# Editing an antibody Fv against an EthD family reductase

The target is an EthD family reductase from Erythrobacteraceae.

Target sequence: MYRLINLYPTPDDPEEFKRYFVEVHLPLGANVPGAIRRGYAFAPDIQINGDIDCFCVFEADYESKEALLAALATPEAAAAGADVPNYSPKPARSLLYELTEI

Starting Fv, numbered sequentially along each chain: VH: EVQLVESGGGLVKPGGSLRLSCAASGFPFDYSPMNWVRQAPGKGLEWVGRIRSKANGAPTDYAAPVKGRFTISRDDSKNTLYLQMNSLKSEDTAVYYCTTEEWVLALLELRAYWGQGTLVTVSS VL: QSVLTQPPSVSGAPGQRVTISCTGSSSNSGLKNDVYWYQQLPGTAPKLIIYGNDERLSGVPDRFSASKSGPSASLAITGLQAEDEADYYCQSLDDKNSSKRVFGTGTKVTVL

Here is the predicted structure of the unmutated complex.
Amino acid sequence: MYRLINLYPTPDDPEEFKRYFVEVHLPLGANVPGAIRRGYAFAPDIQINGDIDCFCVFEADYESKEALLAALATPEAAAAGADVPNYSPKPARSLLYELTEI
Amino acid sequence: EVQLVESGGGLVKPGGSLRLSCAASGFPFDYSPMNWVRQAPGKGLEWVGRIRSKANGAPTDYAAPVKGRFTISRDDSKNTLYLQMNSLKSEDTAVYYCTTEEWVLALLELRAYWGQGTLVTVSS
Amino acid sequence: QSVLTQPPSVSGAPGQRVTISCTGSSSNSGLKNDVYWYQQLPGTAPKLIIYGNDERLSGVPDRFSASKSGPSASLAITGLQAEDEADYYCQSLDDKNSSKRVFGTGTKVTVL
């Protein structure tokens, strides 16, 4: 399993971020093929060593690295990527990694 | 291949008006926020303003020196960004660039796209 | 207006190291947002070379590097070459309004 995580920093207008992300961005991102699972959270409840500037987490799982990279190469992914600066002009941090289960 | 091509620059008298265009291709223009940046001859870069996508209501943001005088608009059917400049002053003399950034997910990389610029000269 | 302050010029001989500082001032004194670096060769549009404080774009030589610490950022060029002679700008977002871009004052790099 291969996982994508996007970490969005705190926006200037949190309520507008939430509205646009849910109403516009997520439907656009739903067109991107191949995800086994997608999820998001706003304002993570608990941070240990709490200096992480993170307002929104988006997660998606794919069967493999090849499946994720193929999804990112689609026109649907290009549209989703182009949309990000409309609601998050501050750059997000992204992690892509193989998830090893224990 | 991404292209941004500005046009409409020229000589104009103080108090005059000019409309710049930026023809875009090779990226998802409809979904992209677009910026204008200017550079006075021999000087540094200065951000002019931004327009976001129509899905976001096409809101605009402007730098203080141009607010109220300049208007940014977009026509997604023509893949074209516009800058309407009114009440022009000598300090508006500059090369005007359209520019945008794209998070290219296929490459896992941020890309910045700039046009070649168009010269606006405001002179009596 | 917000300004990012850079030295007007720096110079070095071929093979040397030069550094360019970028310090937040006025309304951007915290330099809270990520710093980007642009190279502008004479007569051309700016070219993004570094984003996210320290991430080089593909095709940018590894002799270019950058860092950010608090209200200060720095671009370093090691192994200075004649083709590095250009103007360099830092860029960030306004501390109070991330809708606004803020450019540095610019630094001319001269290769002696």
């Amino acid at each position: 399993m291969y996982r994508l995580i996007n970490l969005y920093p705190t926006p200037d207008d949190p309520e507008e971020f939430k509205r646009y992300f849910v109403e516009v961005h997520l439907p656009l991102g739903a067109n991107v093929p191949g995800a086994i699972r997608r999820g998001y959270a706003f304002a993570p409840d608990i941070q240990i060593n709490g200096d992480i500037d993170c307002f929104c987490v988006f997660e998606a799982d794919y069967e493999s690295k090849e499946a994720l990279l193929a999804a990112l190469a689609t026109p649907e992914a290009a549209a989703a990527g182009a949309d990000v600066p409309n609601y998050s002009p501050k750059p997000a941090r992204s992690l892509l990694y193989e998830l090893t289960e224990i | 291949e991404v292209q941004l091509v500005e046009s409409g620059g020229g000589l104009v008298k103080p108090g005059g008006s000019l409309r710049l265009s930026c023809a875009a291709s090779g990226f998802p223009f409809d979904y992209s926020p677009m910026n204008w940046v200017r550079q006075a001859p021999g000087k540094g870069l200065e951000w002019v303003g931004r327009i976001r996508s129509k899905a976001n209501g096409a809101p605009t943001d402007y730098a203080a020196p141009v607010k109220g005088r300049f208007t940014i608009s977009r026509d997604d059917s023509k893949n074209t960004l516009y800058l309407q400049m009114n009440s022009l002053k000598s300090e508006d003399t500059a090369v005007y660039y359209c520019t945008t950034e794209e998070w290219v997910l296929a490459l896992l990389e941020l890309r910045a796209y700039w046009g070649q610029g168009t010269l606006v000269t405001v002179s009596s | 207006q917000s300004v990012l302050t850079q030295p007007p010029s720096v110079s070095g001989a071929p093979g040397q190291r030069v550094t360019i500082s970028c310090t937040g001032s006025s309304s951007n004194s915290g330099l809270k947002n990520d710093v980007y670096w642009y190279q502008q060769l004479p007569g051309t549009a700016p070219k993004l070379i570094i984003y996210g404080n320290d991430e080089r774009l593909s095709g940018v030589p590894d002799r270019f590097s950058a860092s950010k610490s608090g209200p200060s950022a720095s671009l370093a060029i090691t192994g200075l070459q004649a083709e590095d002679e250009a103007d360099y700008y830092c860029q960030s977002l306004d501390d109070k309004n991330s809708s606004k871009r803020v450019f540095g004052t610019g630094t001319k790099v001269t290769v002696l």

All structures and binding outcomes here are computed, and none has been measured.

## Heavy Y31->T and light S98->R

All told, the mutant with heavy Y31->T and light S98->R is predicted to bind more weakly than the starting design, which remains the baseline. Heavy Y31 rests against target L28, A79 and A82; threonine trades that packing for contact with D83 and a hydrogen bond to the A79 backbone. Light R98 swaps serine's hydrogen bonding to target D12 for a salt bridge and leaves K90. The new polar contacts may not repay the lost aromatic packing, though either edit could be responsible.

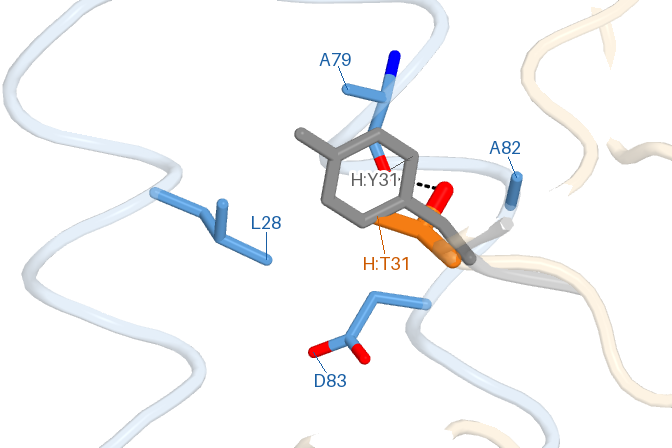
Heavy Y31->T beside target L28, A79, A82 and D83, with the old side chain gray, the new one orange and the target blue. The close-ups each come from a single predicted structure, whose polar contacts are dashed; the text counts only contacts that most of the models share.

## Heavy S32->R, N56->I and A106->S

If heavy S32->R, N56->I and A106->S are tested together, the mutant is expected to come out far behind the baseline. Heavy R32 only grazes target A82, and heavy I56 meets target Y20 as asparagine does. Heavy S106 loses the backbone hydrogen bond to target L72. Heavy P28 and Y31 also lose packing on the target helix around A79, so a bulky arginine may be unsettling CDR-H1.

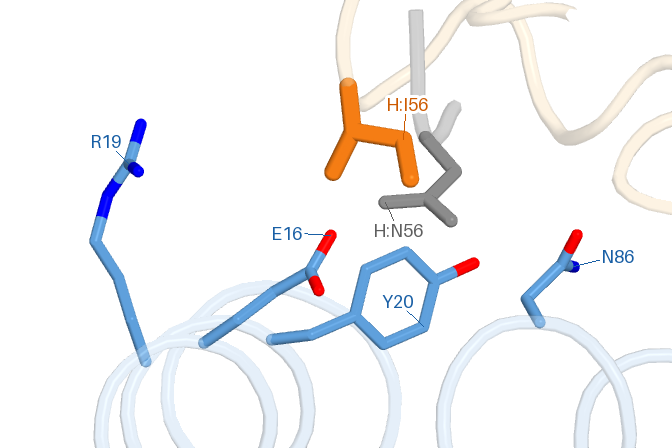
Heavy N56->I with target E16, R19, Y20 and N86.

## Heavy P33->Y, N56->M and W103->L

Set against the baseline, the heavy P33->Y, N56->M and W103->L mutant is modelled as an equivalent binder and is not kept. Heavy M56 extends beyond target Y20 to E16, N86 and Y87, while heavy Y33 retains target P85 but gives up N86. Heavy position 103 stays marginal with either side chain. A gain at 56 and a loss at 33 may cancel.

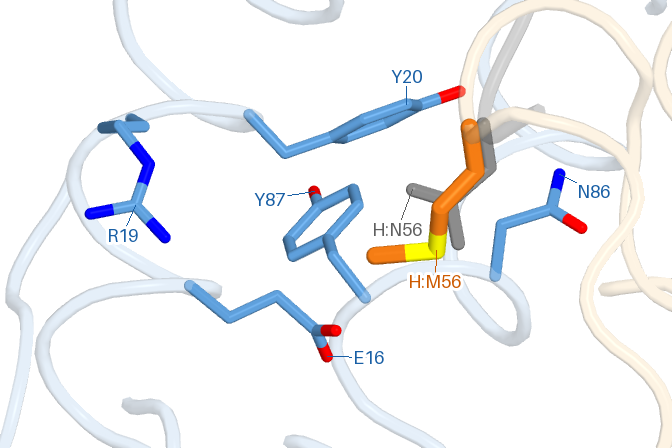
Heavy N56->M with target E16, R19, Y20, N86 and Y87.

## Heavy Y31->K, S32->D and R50->V

Within the binding region, heavy Y31->K, S32->D and R50->V together disfavor predicted binding. Heavy K31 keeps tyrosine's partners and adds target D83, heavy D32 settles against target A82, and heavy V50 loses only faint contact with target P85 and P89. These contacts do not explain the decline, although a flexible, charged lysine may cover nonpolar surface less well than a ring.

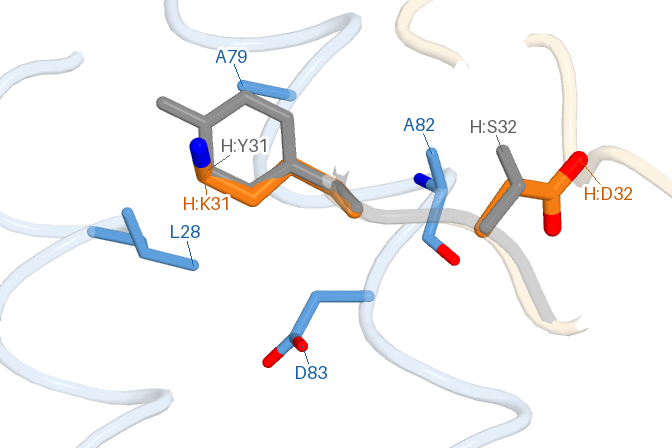
Heavy Y31->K and S32->D with target L28, A79, A82 and D83.

## Heavy S32->A, heavy P33->A and light L57->T

Taken as a set, heavy S32->A, heavy P33->A and light L57->T appear to disfavor binding in the model. Heavy P33 sits against target P85 and N86, which alanine merely brushes. Heavy position 32 stays peripheral, and light position 57 has no stable contact either way. Losing the proline's packing and rigidity is the likeliest cause, but it is not isolated.

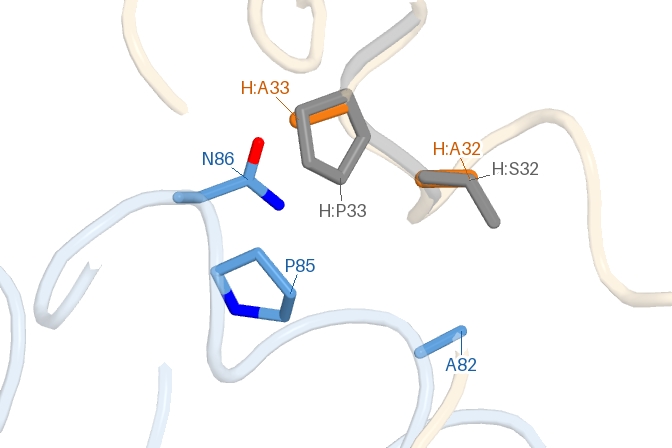
Heavy P33->A and S32->A with target A82, P85 and N86.

## Heavy R50->G

With heavy R50->G, computed binding holds steady, and the baseline is unchanged. The arginine only skims target P85 and P89, and glycine makes no lasting contact, so this side chain seems dispensable. The backbone hydrogen bond from heavy A106 to target L72 also disappears without evident cost.

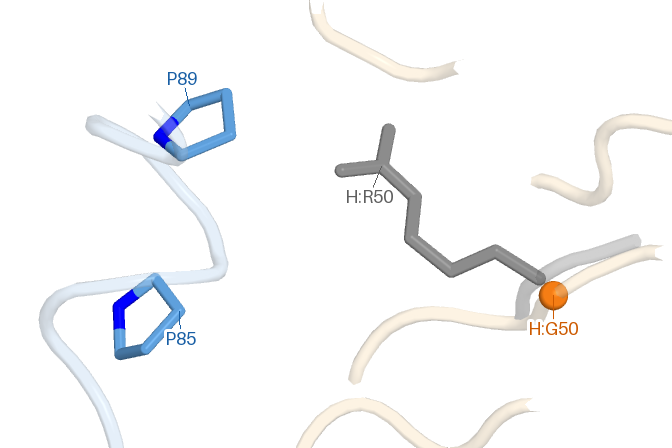
Heavy R50->G with target P85 and P89.

## Heavy R50->L, A55->L and E102->W

All told, the heavy R50->L, A55->L and E102->W mutant is predicted to bind more strongly, and it becomes the baseline. Heavy L55 packs against target V24, which alanine scarcely reaches. Heavy W102 lies across target A78, G81 and A82, where glutamate only grazes A78. Heavy L50 has no steady contact, and heavy S53 loses its hydrogen bond to target Y20.

Alanine and glycine leave a helix face shallow and largely nonpolar, a plausible seat for a flat ring and a poor one for a carboxylate. The added hydrophobic packing probably drives the gain, but the credit cannot be divided among the edits.

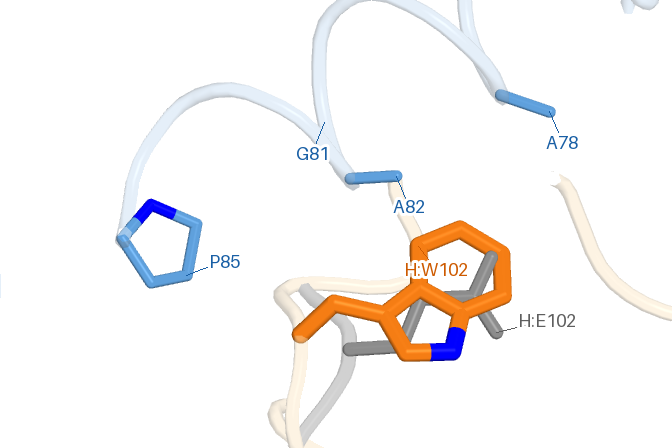
Heavy E102->W with target A78, G81, A82 and P85.

## Heavy L105->A

If heavy L105->A is tested, it is expected to come out level with the new baseline, so leucine stays. Alanine keeps target L72 but no longer reaches A77 or G81, and neighboring heavy A106 loses its packing on target A73. This stretch of hydrophobic contact apparently contributes little.

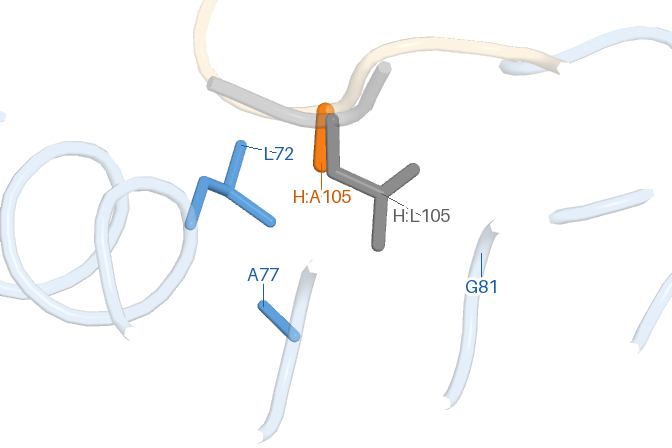
Heavy L105->A with target L72, A77 and G81.

## Heavy R52->P, N56->Q and A106->V

Set against the baseline, the heavy R52->P, N56->Q and A106->V mutant is a weaker predicted binder. Heavy R52 leans on target N86 and hydrogen-bonds to its backbone; proline has no donor and hardly meets it. Heavy Q56 preserves asparagine's contacts with target Y20 and the N86 backbone. Heavy V106 exchanges the hydrogen bond to target L72 for packing. Since that bond seems expendable with heavy R50->G, suspicion falls mainly on the proline.

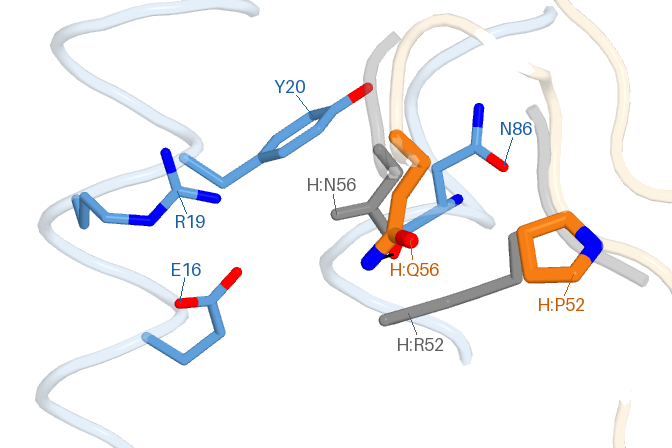
Heavy N56->Q and R52->P with target E16, R19, Y20 and N86.

## Heavy Y31->F, heavy W102->F and light N33->D

Together, heavy Y31->F, heavy W102->F and light N33->D have a neutral influence on modelled binding and are not carried forward. Heavy F31 loses target A82 but keeps L28, A79 and the backbone hydrogen bond to N86, suggesting that tyrosine's hydroxyl is optional. Heavy F102 covers target A82 and P85, leaving A78 and G81. Light D33 turns a slight contact with target K90 into a salt bridge, which may offset small losses from the rings.

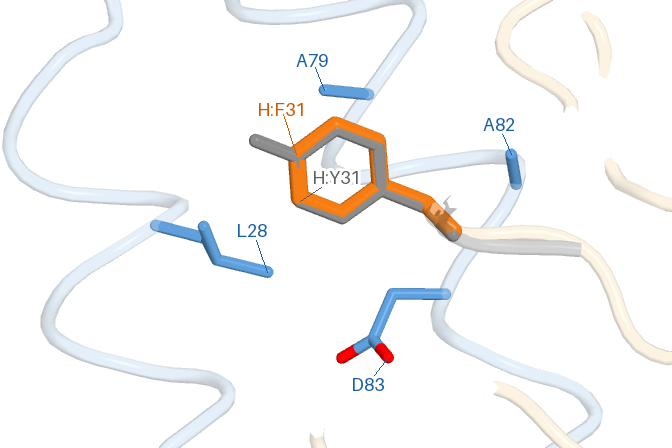
Heavy Y31->F with target L28, A79, A82 and D83.

## Heavy S32->A and R52->K

Taken as a pair, heavy S32->A and R52->K appear to favor predicted binding, and both join the baseline. Like arginine, heavy K52 rests on target N86 and donates a hydrogen bond to its backbone. Like serine, heavy A32 only brushes target A82 and N86. Heavy P28 even loses its packing on target A82, so the contacts leave the gain unexplained.

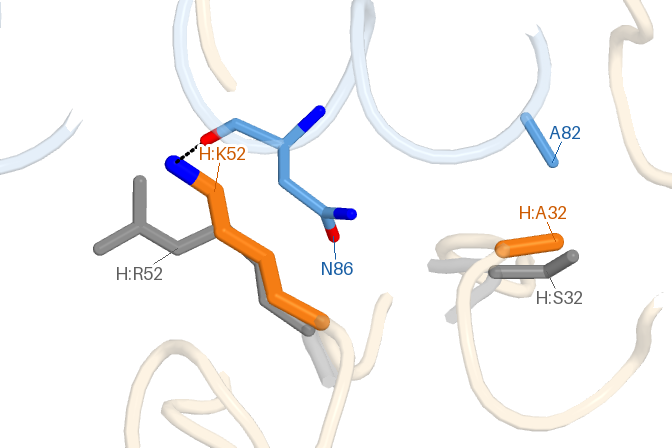
Heavy R52->K and S32->A with target A82 and N86.

## Heavy P33->I and light N33->G

With heavy P33->I and light N33->G, binding drops, per the model. Heavy I33 holds target P85 but loses N86, and heavy S53 also loses a hydrogen bond to that residue. Light G33 gives up only a faint touch on target K90. A looser hold on target N86 is a plausible cause, though glycine could also make the light loop more flexible.

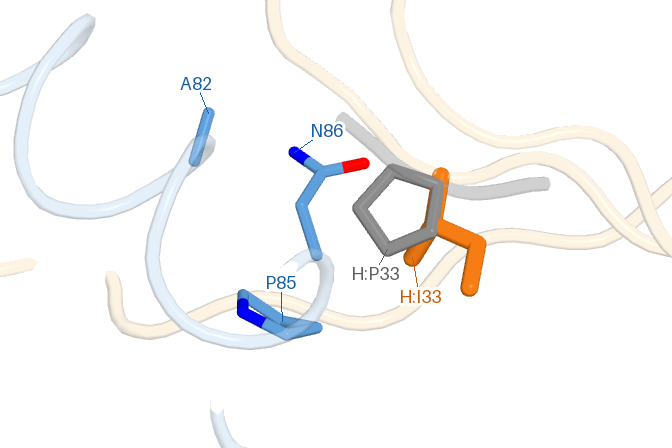
Heavy P33->I with target A82, P85 and N86.

## Heavy P28->S and light N97->D

If heavy P28->S and light N97->D are tested together, the prediction puts them far behind the baseline. Heavy P28 lies against target A78 and A79, whereas polar serine makes only glancing contact. Light N97 sits at the edge of target D12, and aspartate there brings negative charges close together. Lost packing and repulsion may both contribute.

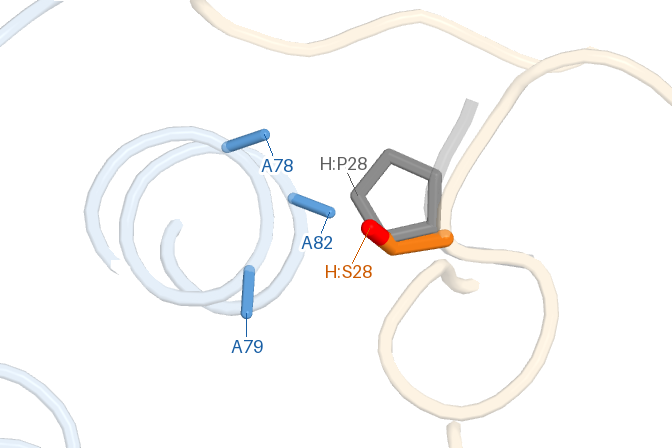
Heavy P28->S with target A78, A79 and A82.

## Heavy P28->L, heavy N56->M and light S98->H

Set against the baseline, the mutant with heavy P28->L, heavy N56->M and light S98->H is computed to be a weaker binder. Heavy L28 retains target A78 and A79. Heavy M56 trades the hydrogen bond to the target N86 backbone for packing on N86 and Y87. Light H98 keeps serine's contacts and adds packing on target D12 and P89. The contacts offer no clear explanation; proline's control of loop shape may matter.

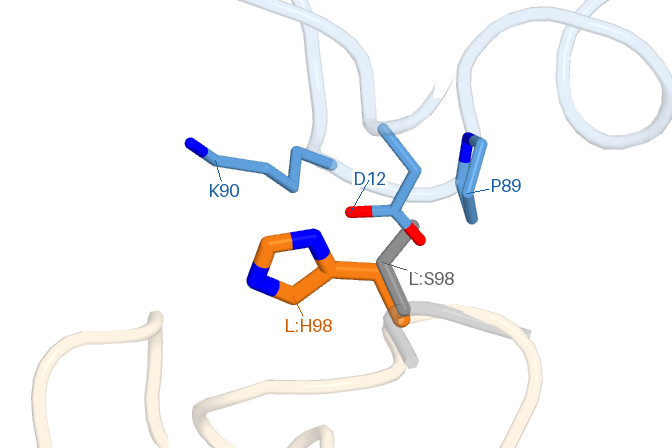
Light S98->H with target D12, P89 and K90.

## Heavy N56->Y

Heavy N56->Y, within CDR-H2, favors predicted binding and enters the baseline. Asparagine touches target Y20 and hydrogen-bonds to the N86 backbone. Tyrosine gives up that bond but packs among target E16, Y20, N86 and Y87, and hydrogen-bonds to E16. As a lone edit, it earns the credit. Methionine reaches similar partners in mutants that show no gain, so the rigid ring and its hydroxyl may be what counts, although accompanying edits blur that comparison.

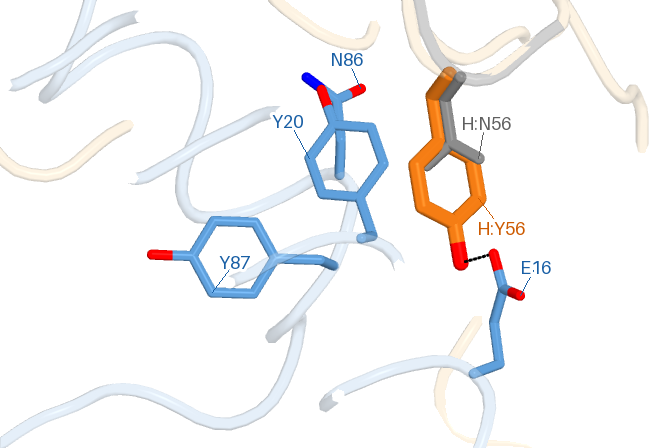
Heavy N56->Y with target E16, Y20, N86 and Y87.

## Heavy W102->F and light S98->G

Taken together, heavy W102->F and light S98->G appear binding-neutral in the model, and neither is kept. Heavy W102 now covers target G81, A82 and P85; phenylalanine loses G81, while heavy W103 picks up target V84, P91 and A92, perhaps compensating. Light G98 retains only the backbone hydrogen bond to target D12, suggesting that serine's side chain is not essential.

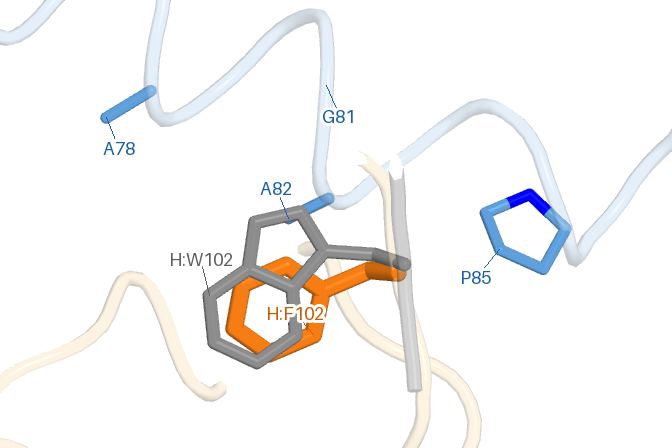
Heavy W102->F with target A78, G81, A82 and P85.

## The resulting design

The best design carries heavy S32->A, R50->L, R52->K, A55->L, N56->Y and E102->W, with the light chain unchanged. It is predicted to bind far more strongly than the start, and its interface is modelled with confidence.

Final sequence: VH: EVQLVESGGGLVKPGGSLRLSCAASGFPFDYAPMNWVRQAPGKGLEWVGLIKSKLYGAPTDYAAPVKGRFTISRDDSKNTLYLQMNSLKSEDTAVYYCTTEWWVLALLELRAYWGQGTLVTVSS VL: QSVLTQPPSVSGAPGQRVTISCTGSSSNSGLKNDVYWYQQLPGTAPKLIIYGNDERLSGVPDRFSASKSGPSASLAITGLQAEDEADYYCQSLDDKNSSKRVFGTGTKVTVL

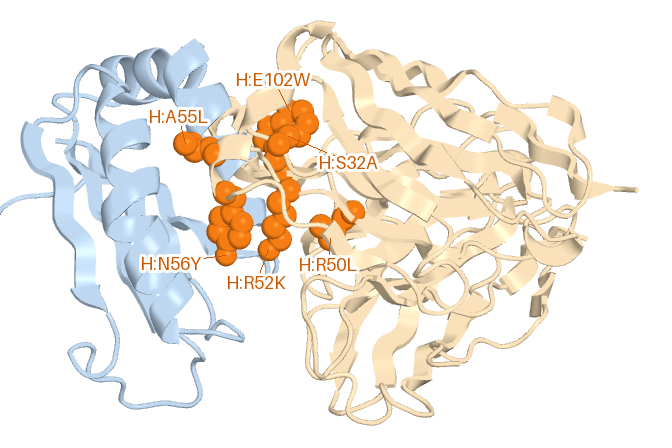
The whole final complex, with the target pale blue, the binder pale orange and side chains that differ from the start as orange spheres.

## What this target wants from a binder

The predictions favor nonpolar cover for the target surface from A78 to P85: proline at heavy 28 and aromatic rings at heavy 31 and 102, where phenylalanine also seems tolerated. The clearest single preference is tyrosine at heavy 56, among target E16, Y20 and Y87. Leucine at heavy 55, against target V24, probably helps too.

Target N86 is the polar hub, held by heavy P33, the heavy Y31 backbone, heavy S53 and a donor at heavy 52, where lysine fares best when paired with heavy A32. On the light chain, D34 forms a salt bridge with target R93, and a small residue at light 98 hydrogen-bonds to target D12. Heavy 50 and 105 tolerate trimming.

The features to avoid come from combined edits and are less certain. Predicted binding falls in mutants that lose the ring at heavy 31, replace heavy P28 or A106, put alanine or isoleucine at heavy 33, or put proline at heavy 52. It also falls with a charge at heavy 32, bulk at light 98, or an acid at light 97 beside target D12.